Design review of an antibody Fv against a nuclear transport factor 2 family protein

The target was a nuclear transport factor 2 family protein from Flavobacteriaceae. Its site combined helices and strands with two charged loops, one especially rich in glutamate.

Target sequence: MSYKDLVTDFLYSEYYKDKSVFKDFVHPKLELNWNSSDGFLKLDFDGFFEMVQNMGKTFVALTPEFSHIFAENNKVCVRFTYHVETLEHEESLPLAHFMSIWEVEDEKIRKGFLMSHAADDSVDNIFSYIEN

Starting Fv: VH: QVQLQQSDAELVKPGASVKISCKASGYTGTVFAMHWAKQKPEQGLEWIGYIVINVGYAKYNEKFKGKATLTADKSSSTAYMQLNSLTSEDSAVYFCKRGALRHWGQGTTLTVSS VL: DIQMTQSPASLSVSVGETVTITCRASENINDFLAWYQQKQGKSPQLLVYAADKLADGVPSRFSGSGSGTQYSLKINSLQSEDFGSYYCQHYRRFPYTFGGGTRLEIK

Predicted structure:
């Protein structure tokens, strides 16, 4: 499995709802650096799982939409939007936009460097994540 | 209102292949998963897999790998399920379904007989 | 795979009675549990999601409960239109497996 395939499968997985799925993809020595409009978080394995489990309680599904994915050695760059299916909505809606770098070690996510902000519903912002 | 329209019932011979369609309408979102399920009389429901319409990413129940192939046409919002090497065990009603929980298609009955 | 064990397989009951259908998951599914009703010849329809939340338009005589590995659907004061089949489904991780179903017949 290529590094790109591993990161793709991780982002499409239910890691946010299921600890066994999370353990299949995430290295026990995870180091995640996440800059969002709400500030900076540095998370380890337990911290990352706890945060995504809390977010996932209100989601039925998260689905990524990639604008770009490429790899150099064990580093995978992904620019994507997460779309969320919630309990209240029939349509999947954009949740957040990400620029991310993932580092793979021992066939698992060892490090992550994320920048994100909450999605807005403006047409121009949404379409910047969809290639024309 | 999301509506799902599936293709008509099929009668086919063992060993053949069939392609079942599911057209979504009333939905204007960019990205969603179309799920598929199988129902045999007296045996209940089985989840087959899903495909993300706008992207083409597909995930399968291991039981159906090699049996089912999921594809999609973004421009017409139509998902397809191809079933290969048909046997009588494949005779069932097949449903498409938008998202994990809601909006089932009307079902497509597949009959495999000699 | 997470397996769902649903019981009973069938019930014959009178209008006005209270019915409880159960699903047991082979592992904790964290309330990622849905219930469906299916009338003969029709598609399943969502009744309950997140173990205990009613879908829009579902009568209040339906309720879901449970947590962890044990979940129930209760129908109070059964009406003649409630006959049909009922299925649980978890949606915690793939594959999203269903319970074996419960056929509800009105006496």
């Amino acid at each position: 499995m290529s590094y790109k395939d591993l990161v793709t499968d991780f982002l499409y997985s239910e890691y946010y709802k299921d600890k066994s799925v999370f353990k299949d993809f995430v290295h026990p020595k995870l180091e995640l650096n996440w800059n969002s409009s709400d500030g900076f978080l540095k998370l380890d394995f337990d911290g990352f799982f706890e945060m995504v489990q809390n977010m996932g309680k209100t989601f039925v599904a998260l689905t990524p939409e990639f604008s770009h994915i490429f790899a150099e050695n064990n580093k995978v760059c992904v620019r994507f939007t997460y779309h969320v299916e919630t309990l209240e909505h029939e349509e999947s809606l954009p949740l957040a936009h990400f620029m991310s770098i993932w580092e793979v070690e021992d066939e698992k996510i060892r490090k992550g460097f994320l920048m994100s902000h909450a999605a807005d519903d403006s047409v121009d912002n949404i379409f910047s994540y969809i290639e024309n | 209102q999301v509506q799902l329209q599936q293709s008509d019932a099929e009668l086919v011979k063992p060993g053949a292949s069939v392609k079942i369609s599911c057209k979504a309408s009333g939905y204007t979102g960019t990205v969603f998963a179309m799920h598929w399920a199988k129902q045999k009389p007296e045996q209940g429901l089985e989840w087959i897999g899903y495909i993300v319409i706008n992207v083409g990413y597909a995930k399968y129940n291991e039981k159906f790998k090699g049996k089912a192939t999921l594809t999609a046409d973004k421009s017409s919002s139509t998902a397809y399920m191809q079933l290969n090497s048909l046997t009588s065990e494949d005779s069932a009603v097949y449903f498409c379904k938008r998202g994990a929980l809601r909006h089932w298609g009307q079902g497509t009955t597949l009959t495999v007989s000699s | 795979d997470i397996q769902m064990t649903q019981s009973p397989a069938s019930l014959s009951v009178s209008v006005g009675e209270t019915v409880t259908i159960t699903c047991r998951a082979s592992e904790n599914i964290n309330d990622f549990l849905a219930w469906y009703q299916q009338k003969q010849g029709k598609s399943p329809q969502l009744l309950v999601y997140a173990a205990d939340k009613l879908a829009d338009g579902v009568p209040s005589r339906f309720s879901g409960s449970g947590s962890g590995t044990q979940y129930s659907l209760k129908i109070n004061s059964l009406q003649s239109e409630d006959f049909g089949s009922y299925y649980c489904q978890h949606y915690r991780r793939f594959p999203y497996t269903f319970g074996g179903g419960t056929r509800l017949e009105i006496k």

All structures and binding effects described here were computed, not measured. H: and L: mark the binder's heavy and light chains, and target residues have no prefix. Numbering is sequential along each chain.

1. L:Arg92, which formed a salt bridge with Asp18 and a hydrogen bond to the Lys17 backbone, was changed to Asn. The computed effect was positive for binding, and the change was kept. L:Asn92 packed against Asp18 and hydrogen-bonded to it, suggesting that a compact, neutral side chain suited this spot better than a long, charged one.

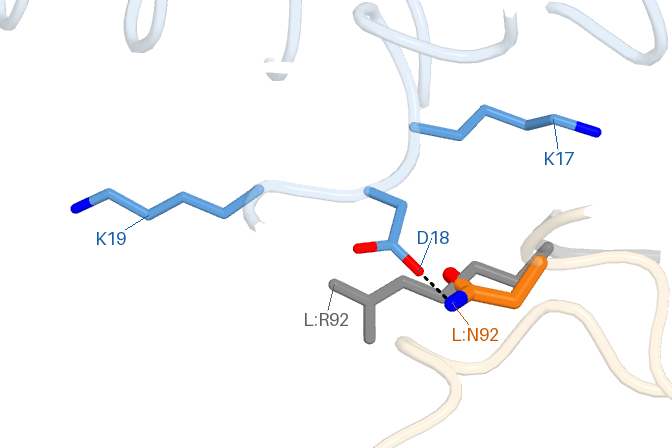
L:Arg92 to Asn near Lys17 and Asp18, with the old side chain gray, the new one orange and target residues blue. In every panel, a dashed line is a polar contact in that particular model; some don't hold up in repeat predictions, and the text doesn't count them.

2. This round changed H:Arg98 to Leu, L:Asn30 to Leu and L:Asn92 to Glu. H:Arg98 had bonded to the Glu90 backbone and L:Asn92 to Asp18, while L:Asn30 grazed Lys17 and Gln53. The binder showed a large predicted loss in affinity relative to the best design so far. H:Leu98 had no stable contact, and L:Glu92 put a negative charge beside Asp18. Either could have contributed.

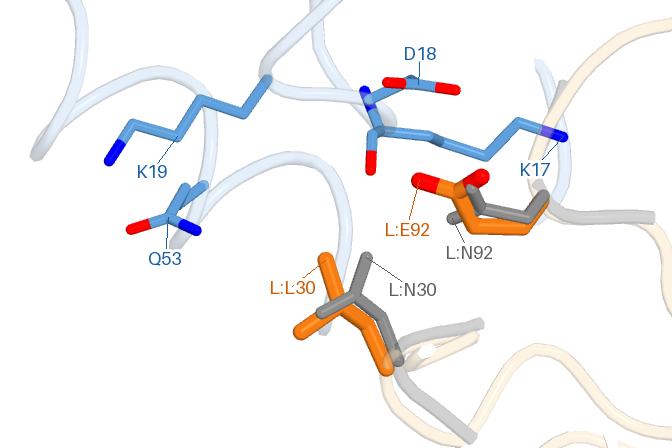
L:Asn92 to Glu and L:Asn30 to Leu near Lys17, Asp18 and Gln53.

3. H:Tyr27, L:Phe94 and L:Tyr96 were each changed to Lys. The first two had rested on Glu91 and Glu14 respectively, and the third hydrogen-bonded to Glu14 and Lys17. The Fv became a much weaker binder in the prediction. L:Lys94 gained a salt bridge to Glu14, but L:Lys96 lost both hydrogen bonds, so complementary charge apparently could not replace the aromatic contacts.

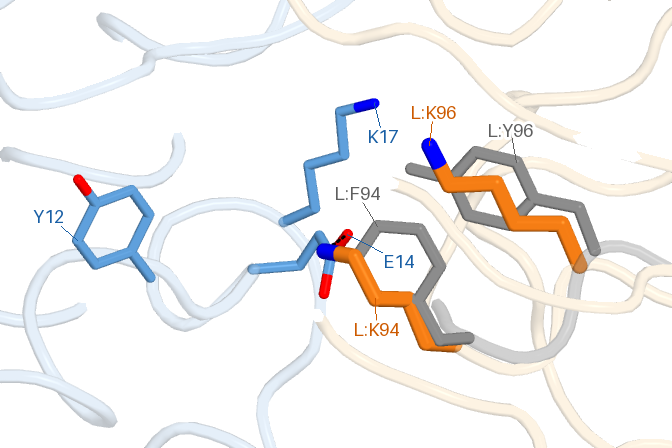
L:Phe94 to Lys and L:Tyr96 to Lys near Glu14 and Lys17.

4. The changes were H:Tyr57 to Leu, L:Asn92 to Tyr and L:Arg93 to Asn. H:Tyr57 had touched Thr8, Asp9 and Tyr12, and both light-chain residues held Asp18. The variant was predicted to lose much affinity. It could not be placed reliably on the target, which left the cause unresolved.

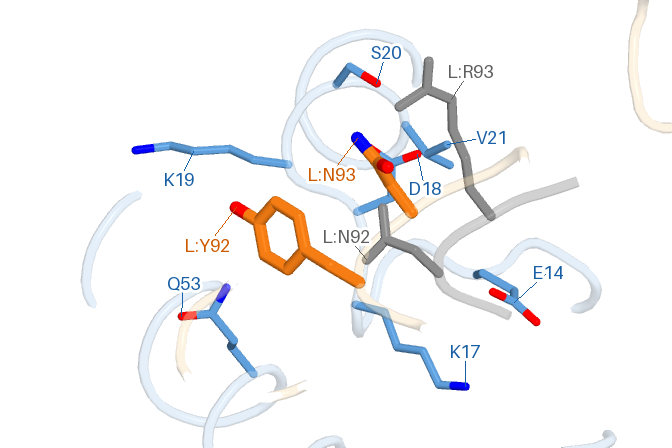
L:Arg93 to Asn and L:Asn92 to Tyr near Asp18 and Val21.

5. This round changed H:Ala33 to Lys, L:Phe32 to Tyr and L:Tyr91 to Asn. The alanine had no lasting contact, while the other two touched Lys17. Modelled binding surpassed that of the best design so far, and all three were carried forward. Both Lys17 contacts persisted, and H:Lys33 reached Thr63 and hydrogen-bonded to the Leu62 backbone. That added reach may have helped, though it was not tested alone.

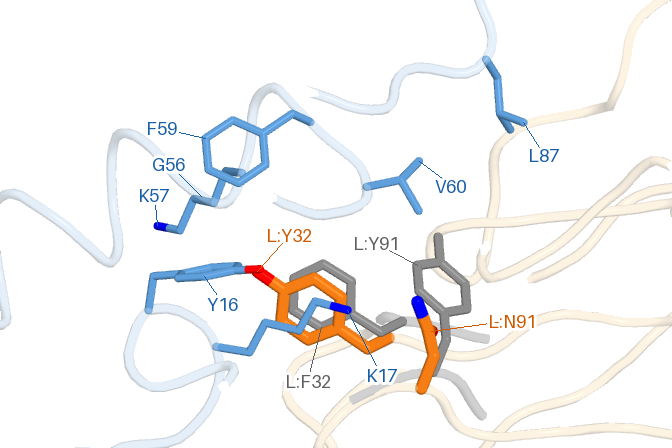
L:Phe32 to Tyr and L:Tyr91 to Asn near Lys17, Gly56 and Val60.

6. H:Arg102, which held Leu87 by packing and a bond to its backbone, was changed to Lys, and L:Asn92, bonded to Asp18, to Tyr. The computed result was strongly negative for binding. H:Lys102 moved to a salt bridge with Glu90, while L:Tyr92 kept the Asp18 bond and also lay against Lys17. Either releasing Leu87 or adding the bulky ring may have been costly.

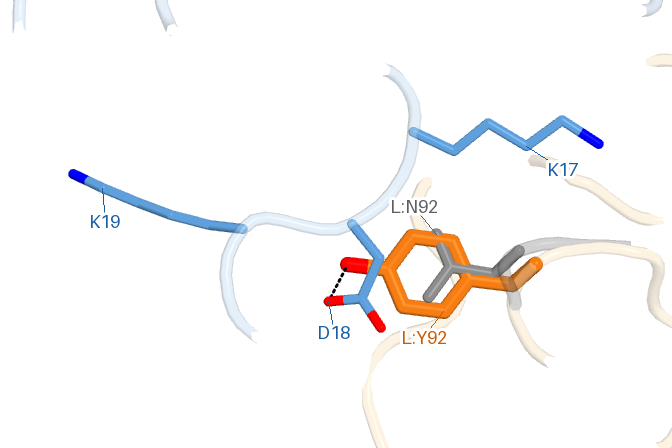
L:Asn92 to Tyr near Lys17 and Asp18.

7. H:Tyr50, which brushed Tyr12, was changed to Asp, and H:Leu101, which sat against Val60, to Met. Afterward the binder showed a loss in predicted affinity. Neither new residue held a contact, and H:Lys33 let go of Leu62 and Thr63. New polar contacts elsewhere apparently did not compensate.

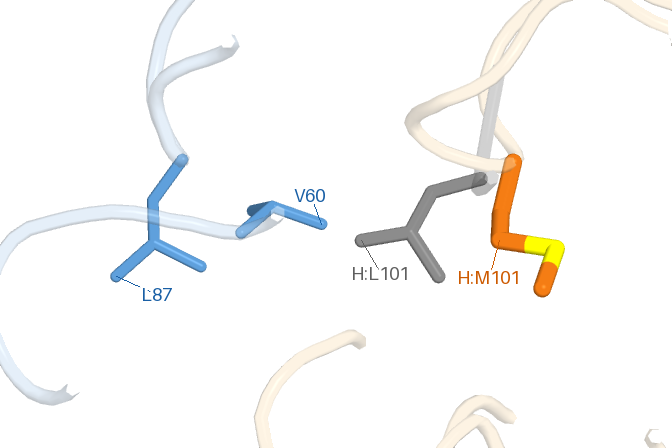
H:Leu101 to Met near Val60 and Leu87.

8. H:Gly29 was changed to Ser and L:Asn91 back to Tyr. Their backbones had bonded to Glu91 and Lys17 respectively. The Fv became a tighter predicted binder, and both changes were kept. Those bonds remained, L:Tyr91 packed against Val60, and H:His103 gained a hydrogen bond to Glu90. Covering the hydrophobic valine was a plausible benefit, but the serine's share could not be separated.

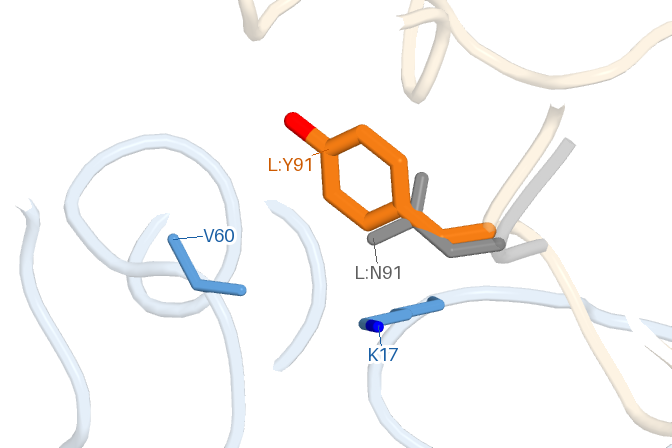
L:Asn91 to Tyr near Lys17 and Val60.

9. H:Lys33 and L:Arg93 were both changed to Tyr. The lysine had bonded to the Leu62 backbone, and the arginine paired with Asp18 and lay against Val21. The variant was predicted to lose affinity heavily. No dependable bound arrangement emerged, so contacts could not explain the result.

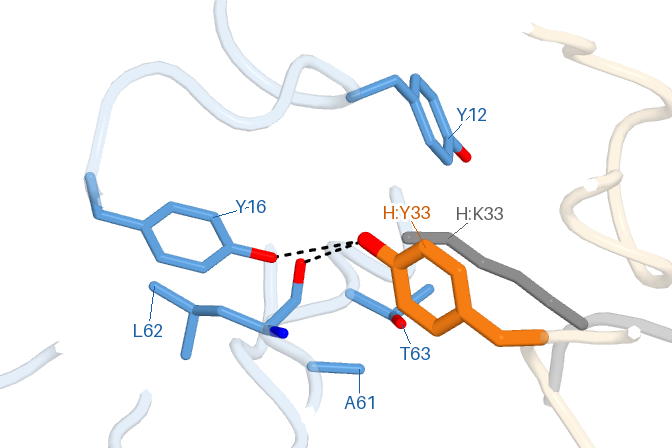
H:Lys33 to Tyr near Leu62 and Thr63.

10. H:Lys33, the partner of the Leu62 backbone, was changed to Trp alone. Predicted binding trailed far behind that of the best design so far. The tryptophan packed against Ala61 and Thr63 and bonded to the latter, but the Leu62 bond and two Leu87 packing contacts disappeared. The large ring may have shifted how the Fv sat.

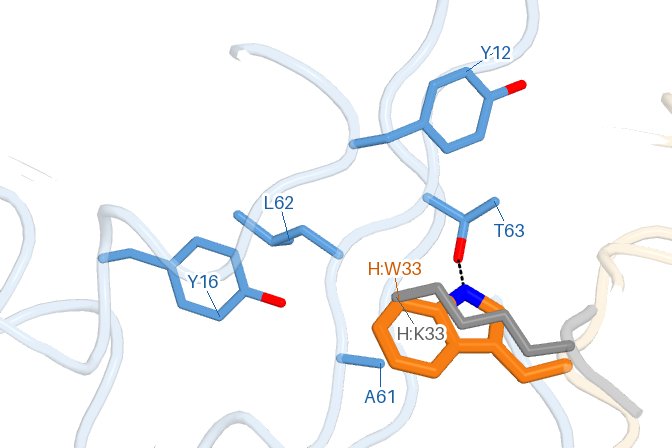
H:Lys33 to Trp near Ala61, Leu62 and Thr63.

11. L:Tyr96, hydrogen-bonded to Glu14 and Lys17, was changed to Lys alone. The computed effect was negative for binding. The lysine found no stable partner. A tyrosine hydroxyl can both donate and accept hydrogen bonds, which probably suited this oppositely charged pair better than an amine did.

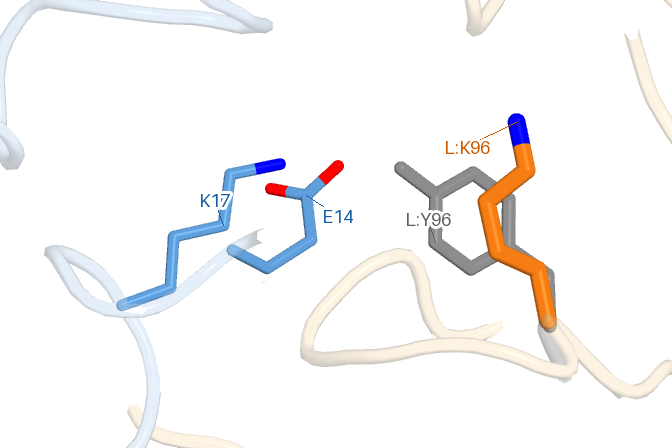
L:Tyr96 to Lys near Glu14 and Lys17.

12. H:Arg102, bonded to the Leu87 and His89 backbones, was changed to Lys alone. The binder showed parity in predicted affinity with the best design so far, which stayed in place. Lysine lost both bonds but still packed against Leu87, so the bonds seemed dispensable. This pointed toward L:Tyr92 as the problem in round 6, although the surrounding design differed.

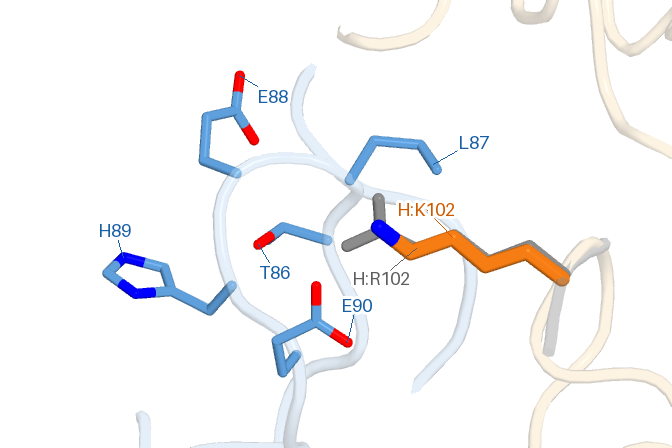
H:Arg102 to Lys near Leu87, His89 and Glu90.

13. H:Thr28, which bonded to Glu91 through both backbone and side chain, was changed to Leu. The variant was predicted to keep about the same affinity and was not adopted. The backbone bond survived, and new packing against Glu91 may have offset the missing hydroxyl.

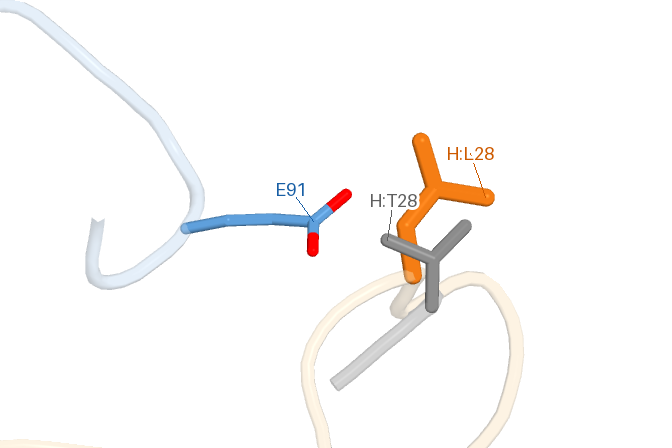
H:Thr28 to Leu near Glu91.

14. L:Tyr32, which lay against Lys17 and bonded to the Gly56 backbone, was changed to Gln. Modelled binding fell far short of the best design so far. Glutamine still touched Lys17, but the Gly56 bond was lost, as was the bond from L:Asn92 to Asp18. A rigid ring probably helped organize this patch.

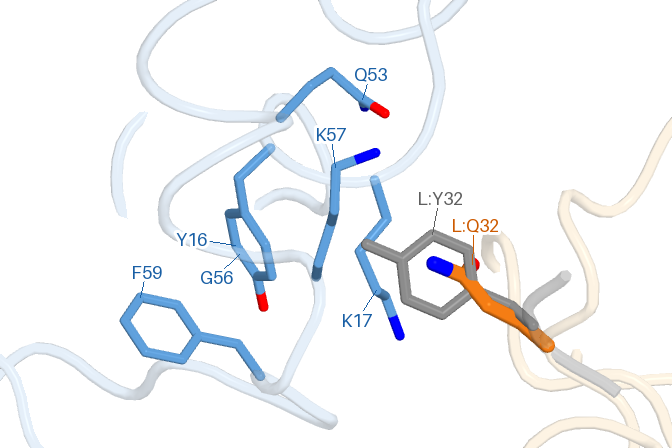
L:Tyr32 to Gln near Lys17 and Gly56.

15. The changes were H:Phe32 to Tyr, H:Leu101 to Pro and L:Asp56 to Asn. The leucine had packed against Val60, while the phenylalanine grazed Ser92 and the aspartate Leu87. Together they were computed to be negative for binding. H:Tyr32 met Glu85, H:Pro101 touched Leu87 instead of Val60, and L:Asn56 made no lasting contact. Proline may have reshaped its loop, since H:Arg98 and H:Ala100 lost hydrogen bonds, but its effect was not isolated.

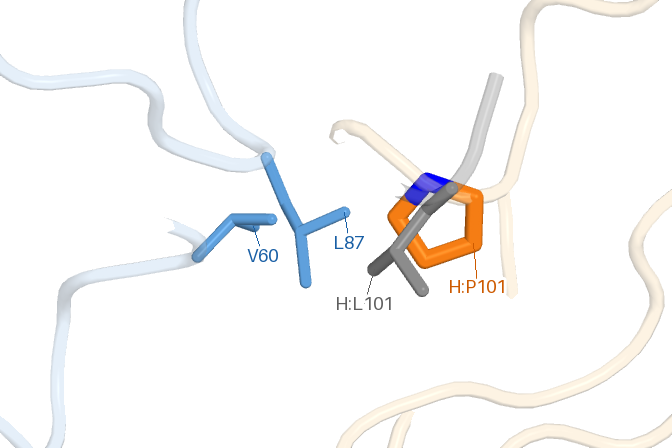
H:Leu101 to Pro near Val60 and Leu87.

16. This round changed H:Tyr27 to Leu, H:Gly99 to Asn and L:Tyr49 to Thr. The tyrosines had rested on Glu91 and Leu87 respectively, and the glycine skimmed Glu85. The predicted binder was neither tighter nor weaker, and the changes were dropped. Both tyrosine contacts faded, perhaps balanced by new packing that included H:Asn99 against Glu85 and L:Ala50 against Leu87.

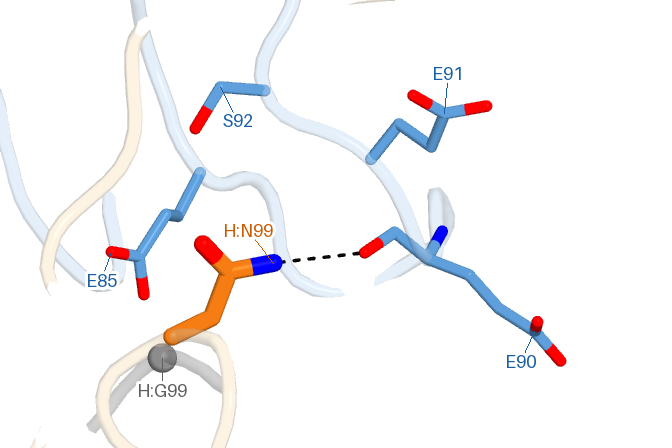
H:Gly99 to Asn near Glu85 and Glu90.

17. H:Tyr57, which packed against Thr8 and Tyr12 and bonded to Asp9, was changed to Leu, and L:Asn30, bonded to the Lys17 backbone, to Glu. The variant lost much of its predicted affinity. H:Leu57 retained only Tyr12, the L:Glu30 backbone bonded to Lys57, and L:Asn92 and L:Tyr96 lost their bonds to Asp18 and Lys17 respectively. Either change could have been responsible.

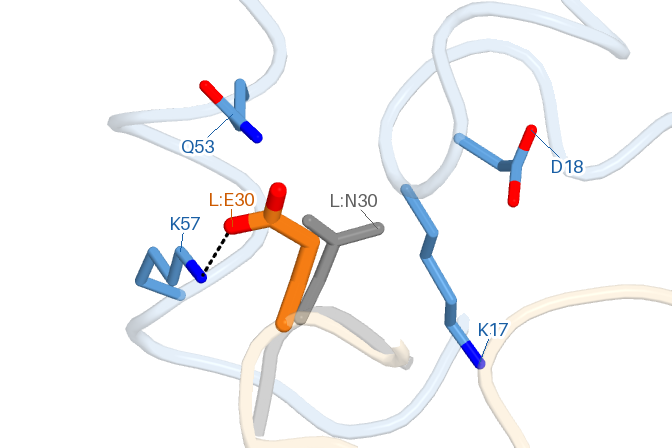
L:Asn30 to Glu near Lys17, Asp18 and Lys57.

The best design overall came from round 8 and was predicted to bind far better than the start, with a confidently modelled interface. It carried H:Gly29 to Ser, H:Ala33 to Lys, L:Phe32 to Tyr and L:Arg92 to Asn.

Final Fv: VH: QVQLQQSDAELVKPGASVKISCKASGYTSTVFKMHWAKQKPEQGLEWIGYIVINVGYAKYNEKFKGKATLTADKSSSTAYMQLNSLTSEDSAVYFCKRGALRHWGQGTTLTVSS VL: DIQMTQSPASLSVSVGETVTITCRASENINDYLAWYQQKQGKSPQLLVYAADKLADGVPSRFSGSGSGTQYSLKINSLQSEDFGSYYCQHYNRFPYTFGGGTRLEIK

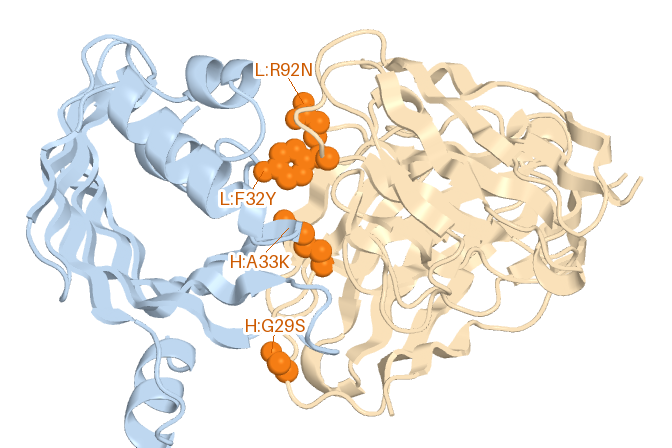
The final complex, with the target pale blue, the binder pale orange and side chains that differ from the start as orange spheres.

Around Glu14, Lys17 and Asp18, the predictions favored the hydrogen-bonding rings of L:Tyr32 and L:Tyr96 and the small, neutral L:Asn92. At the Leu62 backbone they favored a slender donor, H:Lys33. Single changes supported each of these choices. Combined changes suggested, less firmly, keeping hydrophobic H:Leu101 and L:Tyr91 on Val60, H:Tyr57 on the helix bearing Asp9, L:Arg93 at Asp18 and H:Arg98 at the Glu90 backbone. H:Thr28 and H:Arg102 tolerated the single replacements tried. The predictions disfavored aromatic bulk in place of H:Lys33, designs with an acid or a large ring in place of L:Asn92, and trading a well-placed tyrosine for lysine merely because a target acid lay nearby.